Designing a minibinder against TsaE

An arginine in a loop, next to the edge of a β-sheet, marks this binding site on the bacterial tRNA threonylcarbamoyladenosine biosynthesis protein TsaE. All structures and outcomes described here are computed, and none comes from experiment.

Target sequence: MTASEVYETASPEATEALGEALSKGFKSGDVIALIGELGAGKTCFVRGAAKGIGAVSRVKSPSFTLVNIYEGGKFALYHLDLYRLSNADEFYNAGLEEYVYARGVCVIEWADKVPALLKDCGVVIRFTHSGEKERVITVERRDE

Starting binder, 70 residues: MRIRVGDEIIDIRLYRRNGLFFAEVAFPDGKERFIVLGPSLEELLEAIAELAAALEEEEERRRRRRRRRR

Predicted structure:
Amino acid sequence: MTASEVYETASPEATEALGEALSKGFKSGDVIALIGELGAGKTCFVRGAAKGIGAVSRVKSPSFTLVNIYEGGKFALYHLDLYRLSNADEFYNAGLEEYVYARGVCVIEWADKVPALLKDCGVVIRFTHSGEKERVITVERRDE
Amino acid sequence: MRIRVGDEIIDIRLYRRNGLFFAEVAFPDGKERFIVLGPSLEELLEAIAELAAALEEEEERRRRRRRRRR
Repeated sequence: MTASEVYETASPEATEALGEALSKGFKSGDVIALIGELGAGKTCFVRGAAKGIGAVSRVKSPSFTLVNIYEGGKFALYHLDLYRLSNADEFYNAGLEEYVYARGVCVIEWADKVPALLKDCGVVIRFTHSGEKERVITVERRDE
Repeated sequence: MRIRVGDEIIDIRLYRRNGLFFAEVAFPDGKERFIVLGPSLEELLEAIAELAAALEEEEERRRRRRRRRR
């Protein structure tokens, strides 16, 4: 692990804006883990990232989806939310590794449900509460 | 299968994989797809209905904002 950046946001809108700004540095092949408690801003960040690559999102933060696929932007963005999976076997049984290794960027919420995936994540973004609406967002990039 | 939800036409493909039920939801412009999981068919259909309702709600909100600006 060779680089770490820390950001502070005071609102969901600022977290979305951070996602938008940081997505300009994403590159095809990136696999990004989003780690944080429920409601910590992970999905808000992803909405911003989709916007930053020029994708269109029709609904806000649909909590019932397993995979959201955004095409039509700079690259394909695959948003996986593993919250509802019972175990790592369900990840493979659902065929989700297809999205992790596809061309484009894969962003994975709750990636620690499949520990083997963490080894493939070159970027880890951690979301922590620092107040009711305030967040500390840490971006860690791993050595290649 | 194509169905209308508000002003959108969506394509829904239902499938099973390893005992789980899935729906792939796609739009004609090819810019967005959703995959929804249900442990049972009934739960999958409920999730699809929730998605359809969310799409209609968001479209209506956009229409109301445009009318108020006029």

The binder's fourth strand pairs with the target strand L66 to Y70, using the backbones of binder R33 and I35. Binder E8, F27, D29 and E32 surround the target's arginine, R58, while the binder's helix reaches target F64. Mutations are always in the binder, and each variant is compared with the parent, the best design so far.

Problem: What do D11I in strand 2, D29E in a loop and F34L in strand 4 do?

Solution: Predicted affinity is about the same, so the parent stays. E29 loses the salt bridge to target R58, and the smaller L34 keeps target N68 but releases V59 and T65. New contacts with target F64 and P62 may compensate.

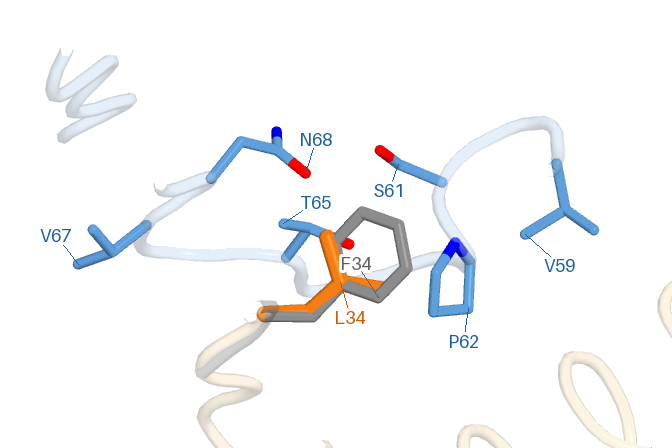
F34L near target V59, T65 and N68, with the old side chain gray, the new one orange and target residues blue. Only one of the repeated predictions is pictured each time, with dashes for its possible hydrogen bonds; only those that persist from model to model count as bonds in the text.

Problem: What follows from the strand mutations R17E and F22D with the loop mutation K31I?

Solution: Predicted binding is far weaker, and the variant is dropped. It cannot be placed reliably, so its contacts are unknown. Binder R17 and F22 both lie against target A94 in the parent, and carboxylates plausibly suit that small nonpolar surface poorly.

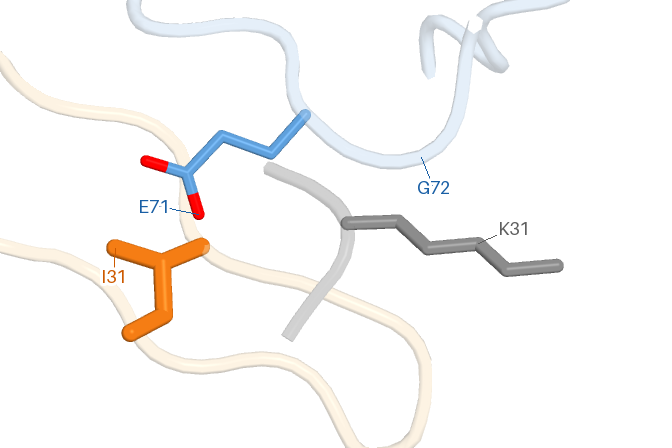
K31I beside target E71 and G72, with the variant laid onto the parent's pose.

Problem: How do the loop mutations F27Y and D29S fare with R33K in strand 4?

Solution: Predicted affinity is lower, and the parent stays. The original binder F27 and D29 contact target R58, while R33 forms a salt bridge with target E71. The variant's pose is too uncertain to show which interactions survive.

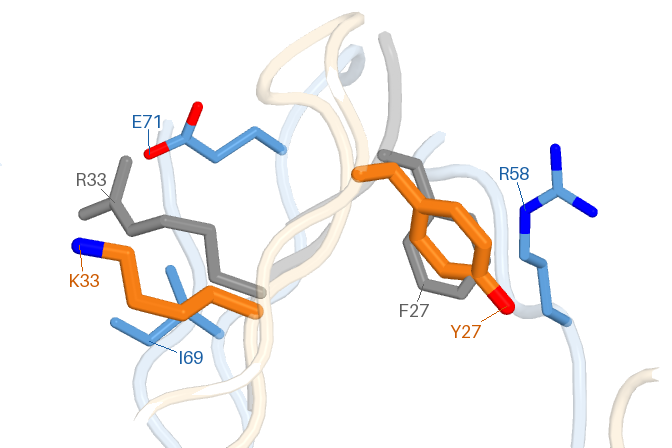
R33K and F27Y with target R58, I69 and E71.

Problem: What about F22M and F34W in the sheet, plus L55F in the helix?

Solution: Predicted binding hardly changes, and none is kept. M22 still touches target A94, and the larger W34 adds target P62. F55, however, loses leucine's contacts with target R58 and V59, so gains and losses may cancel.

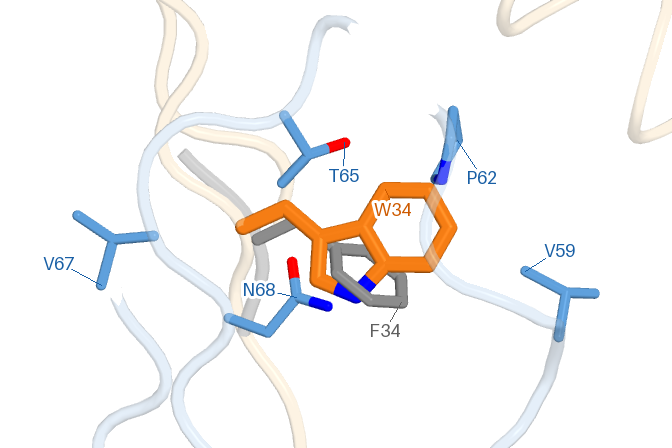
F34W among target V59, P62, T65 and N68.

Problem: What happens with D29Q, F34I and the helix mutation E58Q?

Solution: The parent stays, as predicted affinity is similar. Q29 gives up the salt bridge to target R58, and I34 retains only target T65. Binder Q58 gains a hydrogen bond to the backbone of target R58, a possible offset.

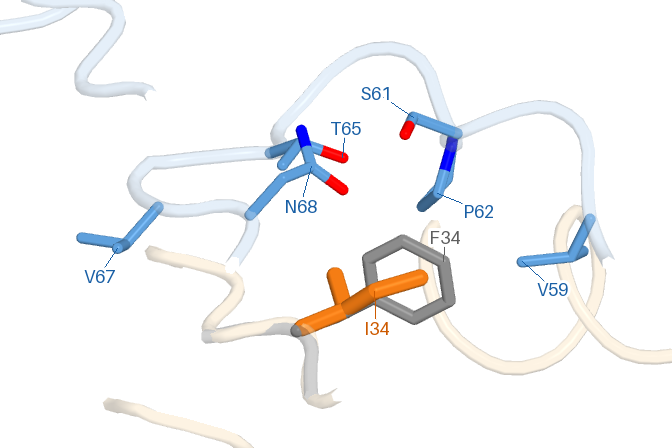
F34I near target V59, T65 and N68.

Problem: What comes of pairing F27R with E50D in the helix?

Solution: Predicted binding is weaker, and both are discarded. R27 puts a positive charge beside target R58, which loses its salt bridges to binder D29 and E32. Repulsion is a likely cause, although D50, now against target F64, changes at the same time.

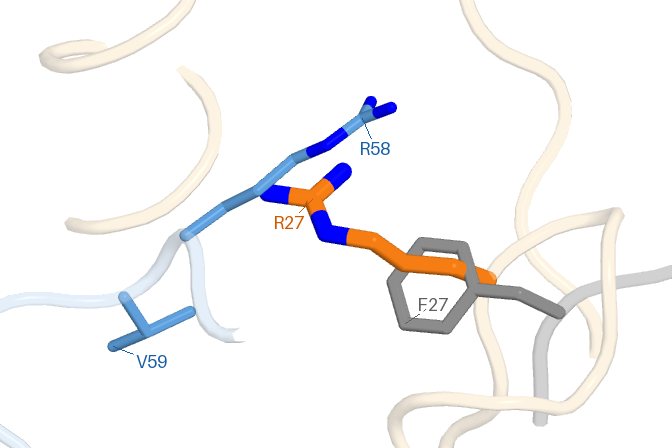
F27R beside target R58 and V59.

Problem: How do L37M in strand 4, P39K in the following loop, and E58Q and R62H in the helix perform?

Solution: Predicted affinity is higher, and this variant becomes the parent. Where proline has no stable contact, K39 forms a salt bridge with target E90 and hydrogen bonds to target S86 and the R84 backbone. M37 keeps target L66, and the helix mutations touch little. The long, charged lysine is the likeliest contributor, though it is not tested alone.

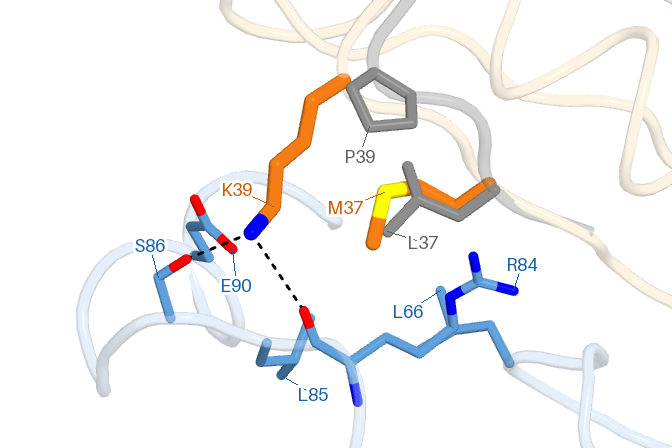
L37M and P39K with target L66, R84, S86 and E90.

Problem: What is the effect of R17M, F27Q, K31H and E50M, spread over sheet, loop and helix?

Solution: This set has weaker predicted binding and is dropped. M17, H31 and M50 preserve their predecessors' contacts. Q27 no longer rests against target R58, which also loses its salt bridge to binder E32, suggesting that the phenyl ring helps hold the arginine.

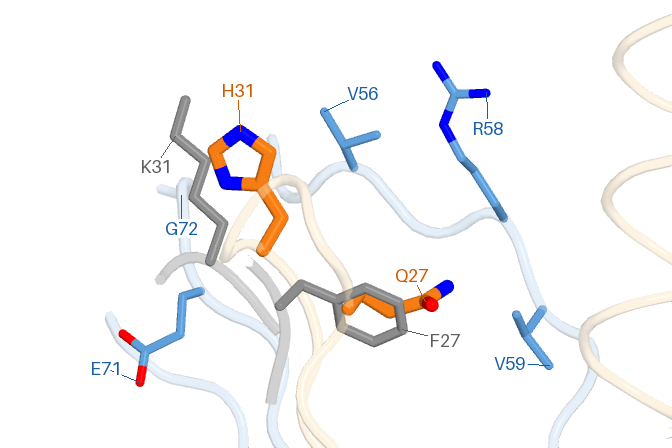
K31H and F27Q near target R58, V59, E71 and G72.

Problem: What does K31Q do alongside F34I?

Solution: Predicted binding is stronger, and both mutations enter the parent. Q31 keeps the backbone hydrogen bond with target E71. I34 holds target T65 and N68 but leaves V59, and binder E8 settles against target R58. These small shifts do not clearly explain the gain.

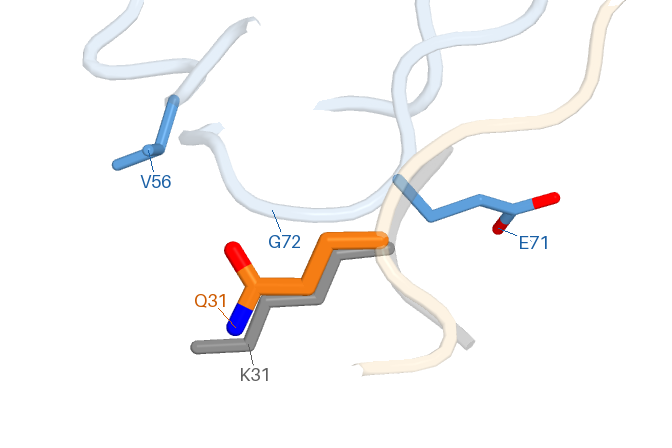
K31Q with target V56, E71 and G72.

Problem: Where do R2K in strand 1, E32Q in strand 4 and A47L in the helix lead?

Solution: Predicted affinity is higher, and all are carried forward. Unlike a carboxylate, the Q32 amide can donate as well as accept hydrogen bonds, and it adds bonds to target N68 and the V59 backbone. L47 rests on target F64, which alanine only grazes, while K2 makes no lasting contact. Either interface change could account for the gain.

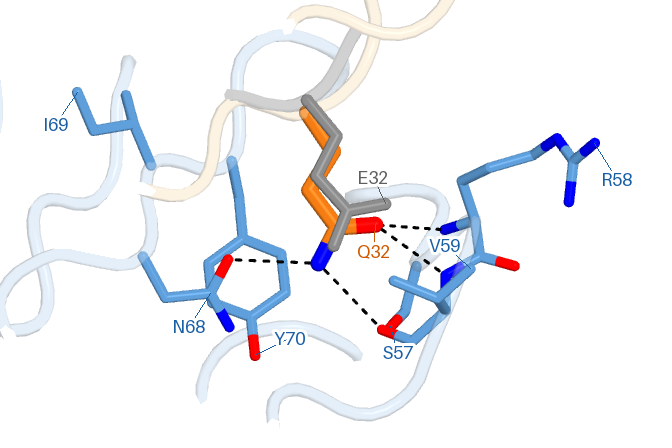
E32Q among target R58, V59, N68 and Y70.

Problem: How do the sheet mutations R17N, L20M and Q32M combine with E50D?

Solution: Predicted affinity is essentially level, leaving the parent in place. M32 trades hydrogen bonds for nonpolar contact with target V59, N68 and Y70, perhaps an even exchange. N17 leaves target A94 and G95 to bond with the N93 backbone, while M20 and D50 keep the same partners.

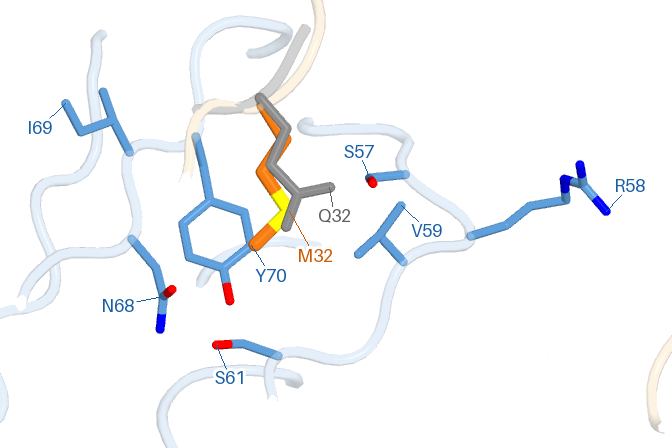
Q32M among target R58, V59, N68 and Y70.

Problem: What results from D7E in a loop, F22L in strand 3 and G38E in strand 4?

Solution: Predicted binding is weaker, so the parent remains. E38 forms a salt bridge with target R84, but binder E43 loses its own. L22 only brushes target A94 and L66, and E7 stays off the target. Either the exchanged bridge or the looser packing may be responsible.

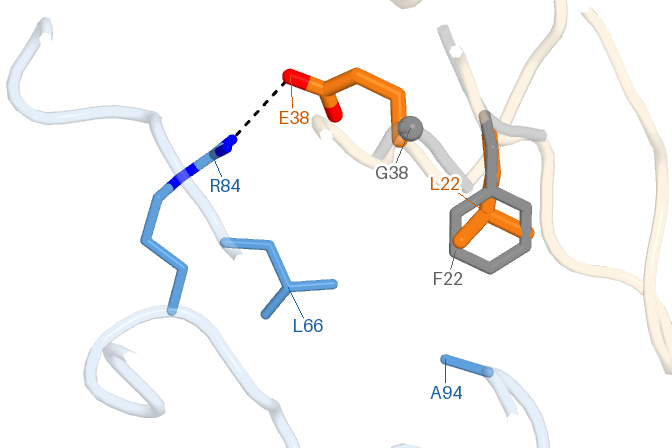
F22L and G38E with target L66, R84 and A94.

Problem: What if F22L comes with G30V in a loop and V36L in strand 4?

Solution: There is little change in predicted affinity, and nothing is kept. V30 gains contact with target V56, S57 and R58, and L36 stays on target F64. This may balance the looser fit of L22 at target A94 and lost contacts along target K60 to P62.

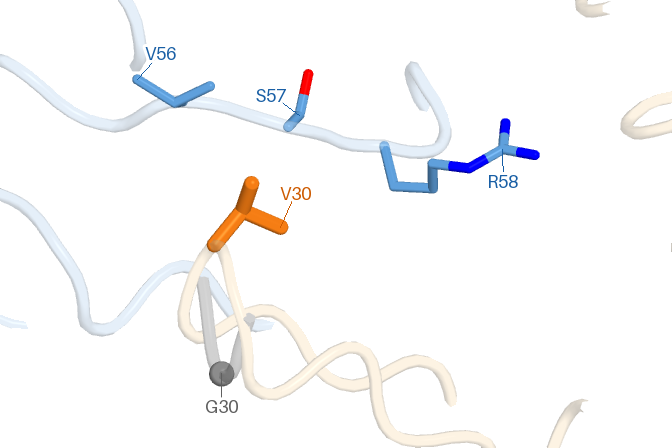
G30V near target V56, S57 and R58, with the old binder laid onto the new pose.

Problem: And G38E with the nearby loop mutation S40T?

Solution: Lower predicted affinity rules out the pair. E38 again takes target R84 from binder E43, while T40 has no regular partner. The repeat points to G38E, which may merely swap salt bridges while sacrificing glycine's backbone freedom.

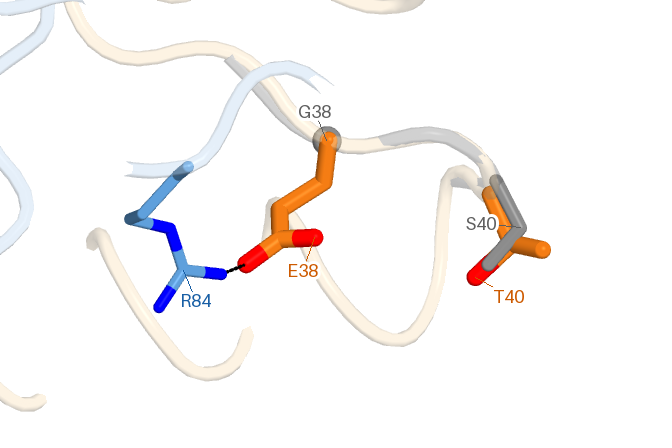
G38E and S40T with target R84.

Problem: What do E8R and L20I in the sheet do with L47W in the helix?

Solution: Predicted binding is much weaker, and the variant is dropped. R8 forfeits the salt bridge to target R58, and I20 leaves target N93 and A94. The bulky W47 adds contacts with target P62 and S63, but binder K39 loses target S86 and E90, suggesting a shifted fit. No single mutation can be blamed.

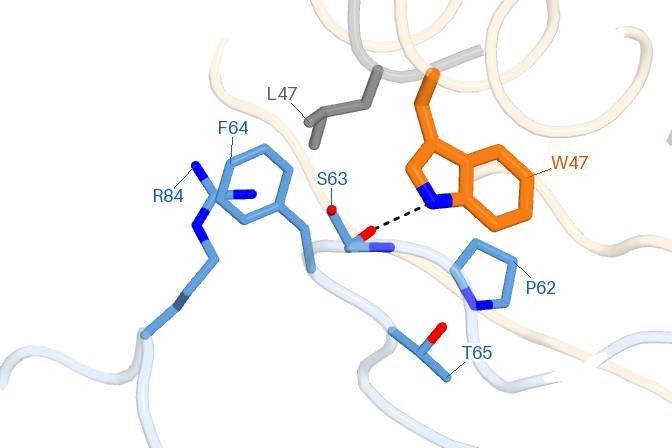
L47W beside target P62, S63 and F64.

Problem: How does R17K fare with the loop mutations D29E and G30D?

Solution: Predicted binding is about as strong, and the parent is retained. K17 only skims target A94 and G95, and E29 has no stable contact. D30 bonds to the backbone of target R58 as binder Q32 loses that bond and binder E8 and F27 release the arginine, so contacts seem to be redistributed.

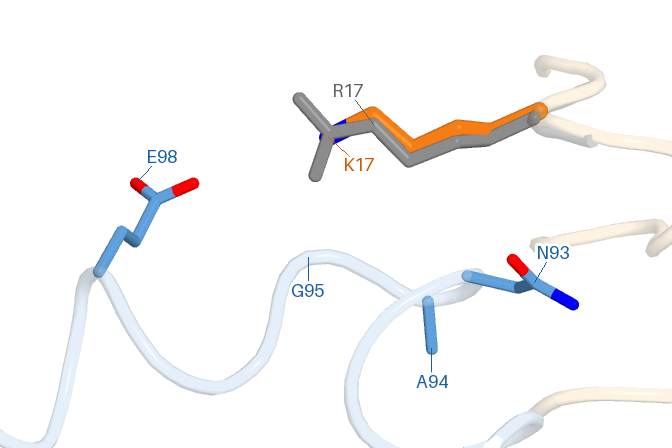
R17K near target N93, A94, G95 and E98.

The best design overall carries R2K, K31Q, E32Q, F34I, L37M, P39K, A47L, E58Q and R62H. Its predicted affinity is far higher than the starting binder's, and its interface is modelled with confidence.

Final sequence: MKIRVGDEIIDIRLYRRNGLFFAEVAFPDGQQRIIVMGKSLEELLELIAELAAALEEQEERHRRRRRRRR

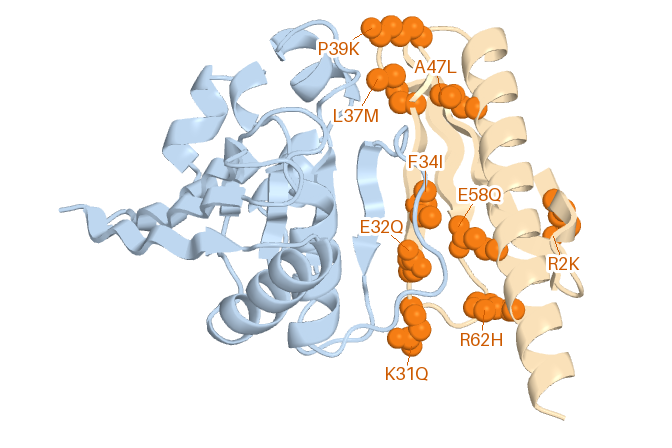
The whole final complex, with the target pale blue, the binder pale orange and side chains that differ from the start as orange spheres.

The predictions favor a binder that extends the target's sheet through the backbones of positions 31, 33 and 35, with R33 meeting target E71 and a nonpolar I35 against target V67 and Y99. Position 34 accepts several hydrophobic side chains. Around target R58, they favor phenylalanine at binder position 27, an acid at 8 and glutamine at 32, where methionine also appears tolerated.

Elsewhere, the favored design offers L47 and L51 to target F64, and L20 and F22 to target A94. Opposite charges pair binder K39 with target E90 and binder E43 with target R84.

Because mutations come in groups, these preferences remain inferences. The predictions argue against replacing binder F27, placing positive charge beside target R58, bringing acids against target A94, or putting glutamate at binder position 38, where it competes for a partner that is already engaged.